# Mutating a minibinder against GDSL esterase/lipase 1-like

The target is GDSL esterase/lipase 1-like from Anacardiaceae.

Target sequence: MPDVRERTNEIEVDCVERFMRHATLHNSFLSTVLEQFAHKHPDFKYALFDYYNALRNRTLHPTEYGFKVGNVACCGTGALNGHGCSSTEEPFNLCDDRNEYVFFDGGHTSDRANFQLAELMWRGPKDVTGPHYNVEMLFNL

Starting binder: MSEEKLKYKEEILEELVEPLEELFKKMIELFGGDEEEPIKVYEEIVDDKLYFIIPYNNFIFVAYIN

Computed backbone of the complex, before any changes:
């Protein structure tokens, strides 16, 4: 899918709408697979954490989740500071306060983001963790 | 947990993994993408209960079989 440039082009808006329809179709099929399996195996219980949307919300709206920077890594170089963290051959940038960043480096969320995501998986509402259970509920069954 | 009970629960989980892999492959076929890694299943035992942790696409999926 084209990266988020929908605000500037009607063609890009159509691509985003097609992407959202594809994601909706996938989620519908996934729900069908999981519910058919749970029906077949009554002892099967599950929690389904929507990691992508939780991370996407923090990337796009960092201040709503207690971060200052959503799409630029604390450690690295290049575009979005997303490469070369801890390189021994080339210098790299390191931000002053990693707790203000959603991403620590190009491949890793920050510890603070990881804590928030873990809290959502553990205790999150059903629109985040699926129709039946979050992880805390599974543990207490 | 006995090895027989563990093997039985893993066999039930395998029944779920195949449809999930088929769905993932179908979505790649229809909409693009190139992910070649199989679905990874992690097992954790907490208080004599076996939990399965399955990263799948955009989701983290946690399952329990009594």
């Amino acid at each position: 899918m084209p990266d988020v440039r929908e605000r500037t082009n009607e063609i890009e808006v159509d691509c985003v709408e097609r992407f959202m329809r594809h994601a909706t179709l996938h989620n519908s099929f996934l729900s069908t697979v999981l519910e058919q399996f749970a029906h077949k195996h009554p002892d099967f219980k599950y929690a389904l954490f929507d990691y992508y949307n939780a991370l996407r919300n923090r990337t796009l709206h960092p201040t709503e989740y207690g971060f200052k920077v959503g799409n630029v890594a604390c450690c690295g170089t290049g575009a979005l500071n997303g490469h070369g963290c801890s390189s021994t051959e080339e210098p790299f940038n390191l931000c002053d306060d990693r707790n203000e960043y959603v991403f620590f480096d190009g491949g890793h969320t920050s510890d603070r983001a990881n804590f928030q995501l873990a809290e959502l998986m553990w205790r999150g509402p059903k629109d985040v963790t699926g129709p039946h259970y979050n992880v805390e509920m599974l543990f207490n069954l | 947990m006995s090895e027989e009970k563990l093997k039985y629960k893993e066999e039930i989980l395998e029944e779920l993994v195949e449809p999930l892999e088929e769905l993932f492959k179908k979505m790649i076929e229809l909409f693009g993408g190139d992910e070649e890694e199989p679905i990874k299943v992690y097992e954790e035992i907490v208080d004599d209960k076996l939990y399965f942790i399955i990263p799948y696409n955009n989701f983290i999926f946690v399952a329990y079989i009594n």

All structures and binding outcomes here are a model's predictions, not measurements.

## The binder's first and third strands

Trial 1 makes two mutations in the starting binder, our first baseline: A63->K and Y64->I. In the third strand, A63 rests against target F44, and Y64 pairs its backbone with target K45. The variant is predicted to engage the target less strongly than the baseline and is dropped. It cannot be placed reliably on the target, so contacts offer no explanation, and neither mutation can be blamed alone.

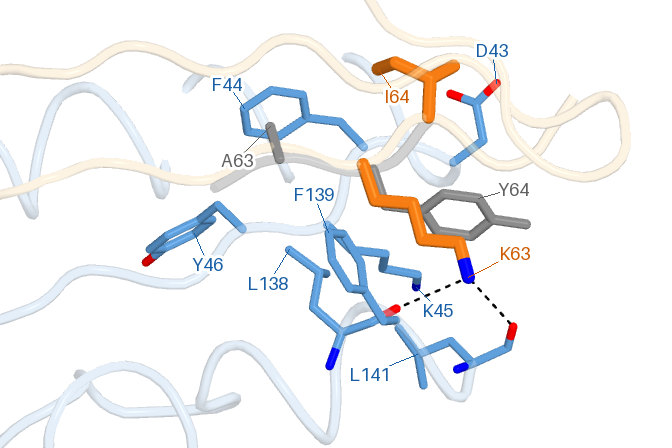
A63->K and Y64->I near target F44, K45 and Y46, with old side chains gray, new ones orange and target residues blue. Each close-up shows one of several predicted models, with close polar atoms joined by dashes; a bond that most other predictions lack is treated as absent in the text.

Trial 2 makes E43->F at a first-strand position with no lasting target contact. Computationally, this binder performs comparably to the baseline, which stays in place, as it does after any tie. The new ring finds no steady partner either, which may be why it adds nothing.

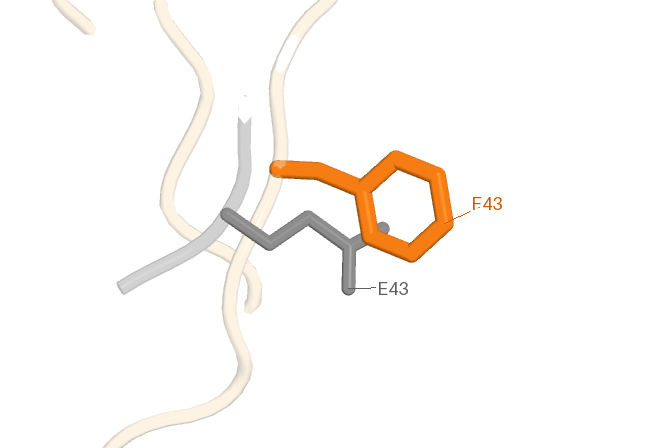
E43->F, with no target residue near enough to draw.

Trial 3, V46->I, enlarges a first-strand side chain touching target F139. The binder likely ranks alongside the baseline. Isoleucine meets the same ring, so its extra carbon seems to contribute little.

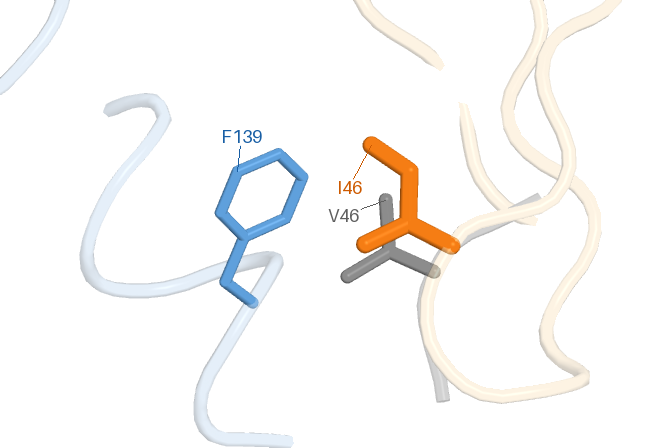
V46->I beside target F139.

## The helix near target F37 and the strands near the target's tail

Trial 4 makes L16->Y in the helix, where leucine nestles against target L34, F37 and F44. The modelled interface is plausibly as stable as before. Tyrosine trades target L34 for H41, while binder L20 gains packing and binder I12 and E15 lose some. These shifts may cancel out.

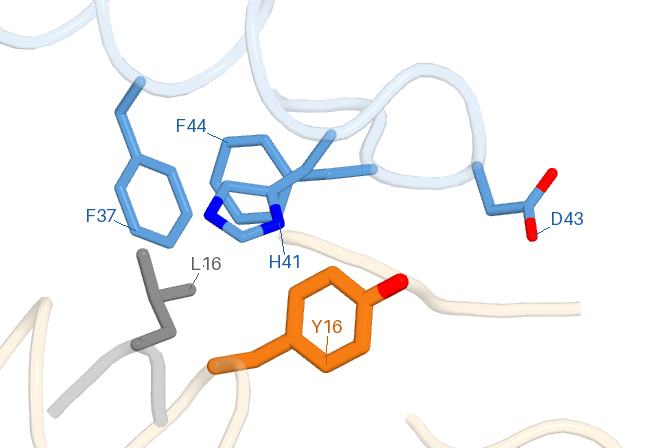
L16->Y among target F37, H41 and F44, with the old binder laid onto the new pose.

Trial 5 combines P19->E and Y64->S. Helix residue P19 only grazes target V33, and Y64 bonds to the backbone of target K45. The predicted verdict is improvement, and both mutations enter the baseline. E19 lies against target F37, while S64 keeps the backbone bond. Replacing proline may regularize the helix, but this trial cannot apportion the credit.

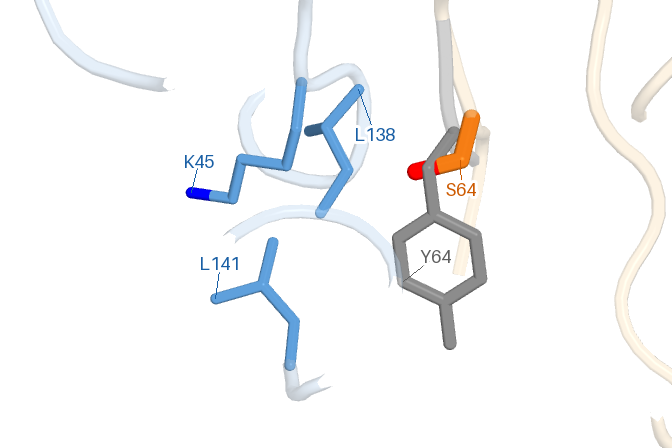
Y64->S near target K45, L138 and L141.

Trial 6, K49->M, replaces a second-strand lysine that hydrogen-bonds to the backbone of target L141. The variant is expected to engage the target as strongly as the baseline. Methionine holds no steady contact, suggesting that the bond is dispensable or offset by shifts elsewhere.

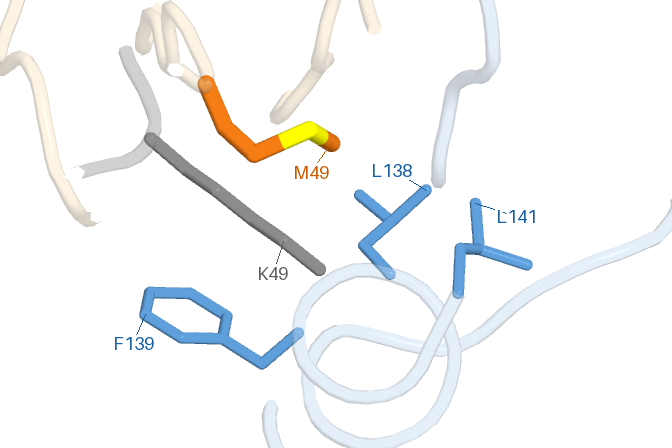
K49->M near target L138, F139 and L141.

## The helix against target H26 and F29

Trial 7 makes L23->M, where leucine fits against target H26, F29 and L30. Computationally, this binder compares unfavorably with the baseline, so leucine stays. Methionine keeps target F29 and L30 but exchanges H26 for V33. Its flexible, unbranched chain may fit this spot less snugly.

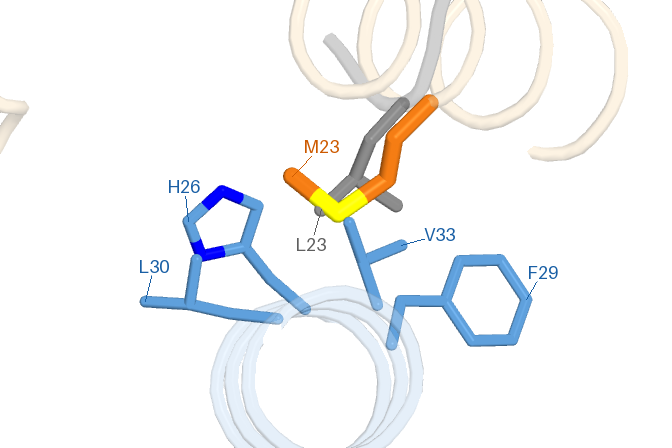
L23->M among target H26, F29, L30 and V33.

Trial 8 makes the opposite swap one turn along, M27->L, where methionine touches target H26 and F29. The binder likely ranks level with the baseline. Leucine retains both partners, although binder L23 and Y56 lose contact with target H26. Either nonpolar side chain appears adequate here.

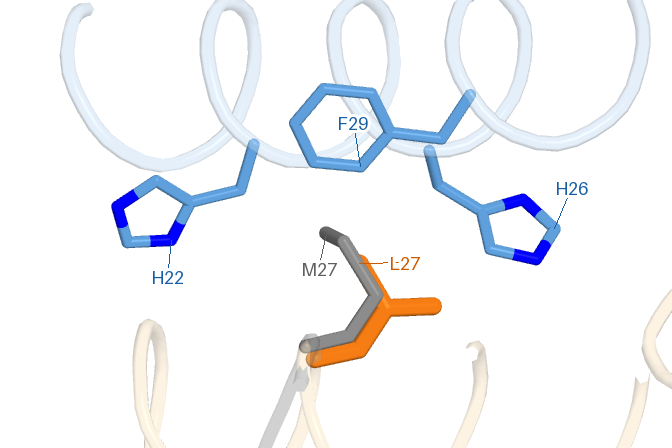
M27->L near target H22, H26 and F29.

## Around target K40 to K45

Trial 9, S64->I, changes a serine that holds target K45 only through its backbone. The modelled interface is plausibly more stable, and I64 joins the baseline. Isoleucine keeps that bond and adds packing against target K45 and L138. Its branched shape also suits strands, so both packing and conformation may help. This casts suspicion on K63 in trial 1, although the backgrounds differ.

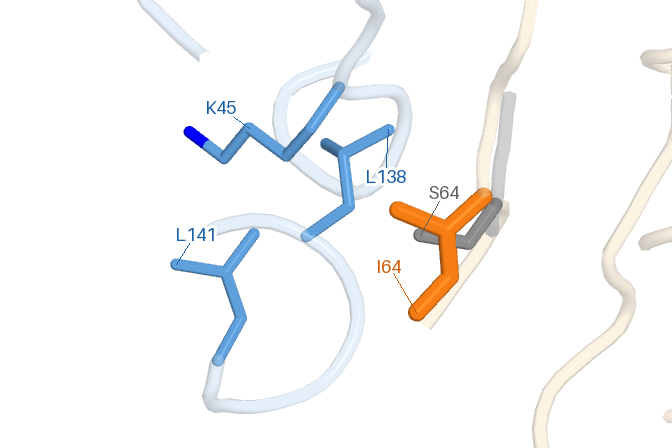
S64->I beside target K45, L138 and L141.

Trial 10 makes E15->Q in the helix. The glutamate touches target F37, hydrogen-bonds to target H41 and forms a salt bridge with target K40. The computed verdict is no change. Glutamine gives up only the salt bridge, which may be worth little because water competes for charged groups.

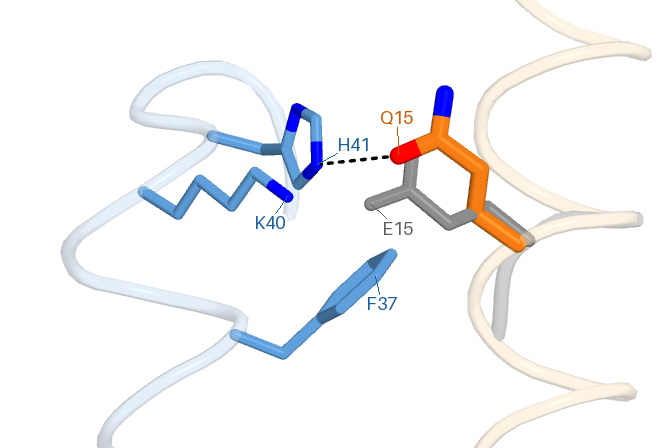
E15->Q near target F37, K40 and H41.

Trial 11, N66->S, alters the binder's terminal residue, whose backbone pairs with target D43. The variant is predicted to engage the target as strongly as the baseline. Serine makes the same bond, which presumably needs no particular side chain.

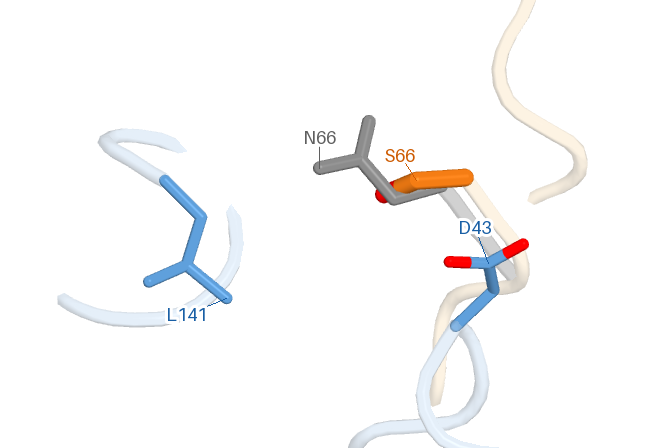
N66->S near target D43 and L141.

Trial 12, I64->Y, restores the original tyrosine where isoleucine leans on target K45 and L138. Computationally, binding is comparable to the baseline, so I64 remains. Tyrosine keeps these contacts and reaches target L141, while binder K49 loses its bond to that residue. The site seems to accept either large side chain.

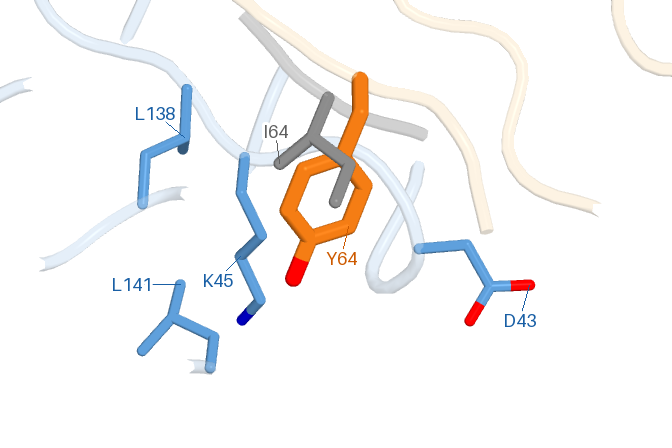
I64->Y beside target K45, L138 and L141.

## The paired strands and the neighboring helices

Trial 13 combines F59->T and N66->A. Third-strand F59 spreads across target N27, L30, L48, F49 and D50, while N66 bonds to the backbone of target D43. The binder likely ranks alongside the baseline. Threonine retains only target L30 and L48, and alanine keeps the backbone bond. The contacts do not explain why the lost packing is tolerated.

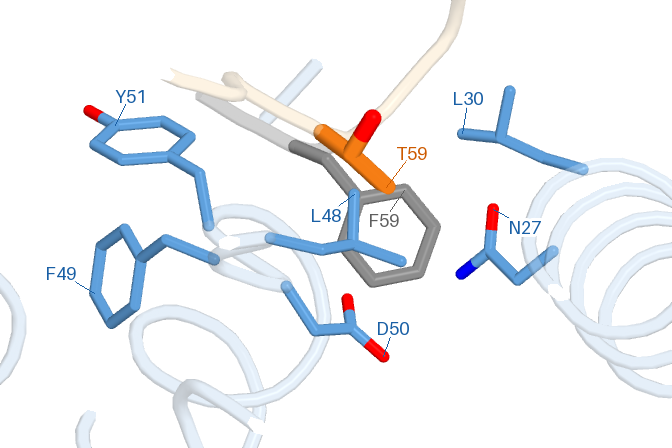
F59->T near target N27, L30, L48, F49 and D50.

Trial 14 pairs F31->D with I60->L. Helix residue F31 covers target H22 and L25; third-strand I60 pairs with the backbone of target F49 and touches target F49, Y51 and M121. The modelled interface is plausibly less stable, and both mutations are dropped. Aspartate replaces the ring's packing with a hydrogen bond to target H22. Leucine keeps the backbone bond but packs only against target M121. Lost nonpolar contact at either site could be responsible.

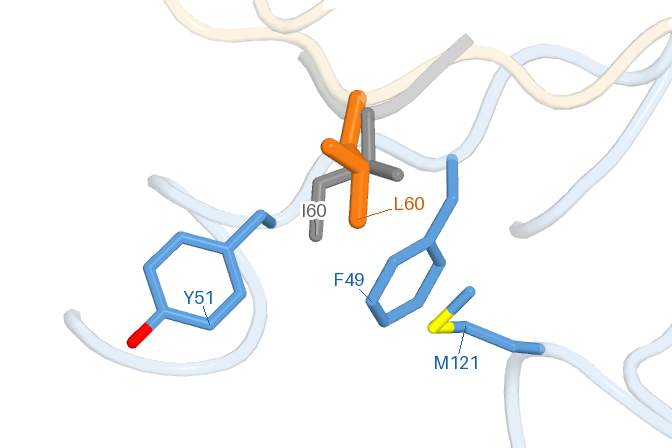
I60->L near target F49, Y51 and M121.

Trial 15 makes F61->I in the third strand, where the ring contacts target L34, F44, Y46 and L48. The predicted verdict is improvement, and I61 is carried forward. Isoleucine touches only target L34, while binder N57 gains contact with target H26. The contacts alone hardly explain the gain; a smaller, strand-favoring residue may let the surfaces settle together more easily.

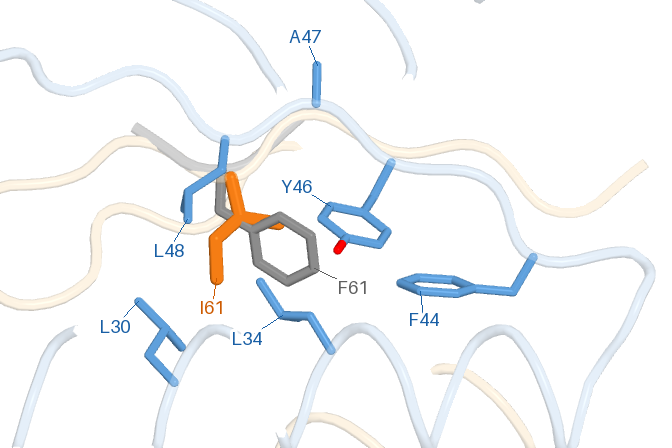
F61->I among target L34, F44, Y46 and L48.

Trial 16, L23->Y, returns to the helix leucine beside target H26, F29 and L30. The variant is predicted to engage the target less strongly than the baseline and is set aside. Tyrosine keeps those partners, reaches target V33 and hydrogen-bonds to target H26, but binder F24, Y56 and N57 all lose contact with that histidine. As with methionine, a longer side chain may disturb the fit around target H26.

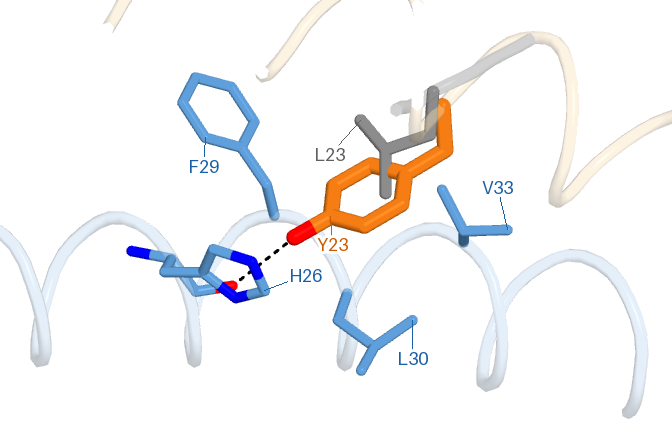
L23->Y among target H26, F29, L30 and V33.

Trial 17 combines K49->R and N58->G. K49 bonds to the backbone of target L141, while loop residue N58 makes backbone bonds with target Y51 and Y52 and rests on the latter. Computationally, this binder matches the baseline, so neither mutation is kept. Arginine adds a bond to the backbone of target L138, and glycine keeps the backbone bonds but loses the packing. The effects may be small or may offset each other.

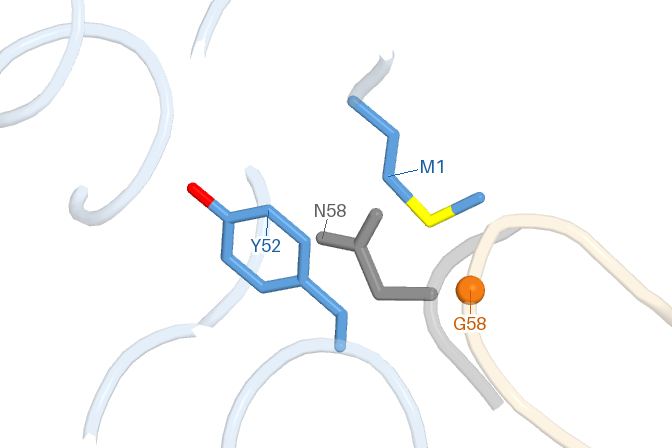
N58->G near target M1 and Y52.

## The whole interface

The best design carries P19->E, F61->I and Y64->I, and is predicted to bind far better than the starting binder.

Final binder: MSEEKLKYKEEILEELVEELEELFKKMIELFGGDEEEPIKVYEEIVDDKLYFIIPYNNFIIVAIIN

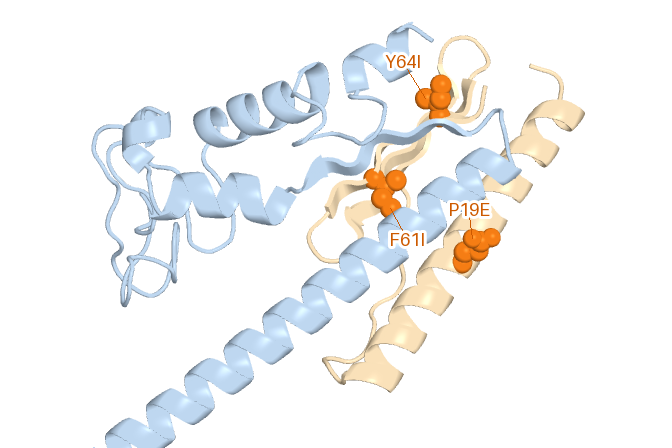
The final complex, with the target pale blue, the binder pale orange and side chains that differ from the start as orange spheres.

The predictions favor a binder whose residues 58 to 66 pair by backbone bonds with the target's stretch from D43 to Y52. Along this binder segment they prefer isoleucine to phenylalanine at 61, and a large packing side chain, isoleucine or tyrosine, to serine at 64. Keeping A63 small is prudent, though lysine there is tested only in a pair.

On the binder's helix, the favored design sets I12, L16, L23, M27 and F31 against the target's surface from H22 to F44. It also has glutamate in place of proline at 19, a change never tested alone. The predictions favor leucine at 23 and argue against methionine or tyrosine there, even when the replacement adds hydrogen bonds. They also argue against combining F31->D with I60->L. The charges at binder positions 15, 43 and 49, and the side chain at 66, appear to matter little.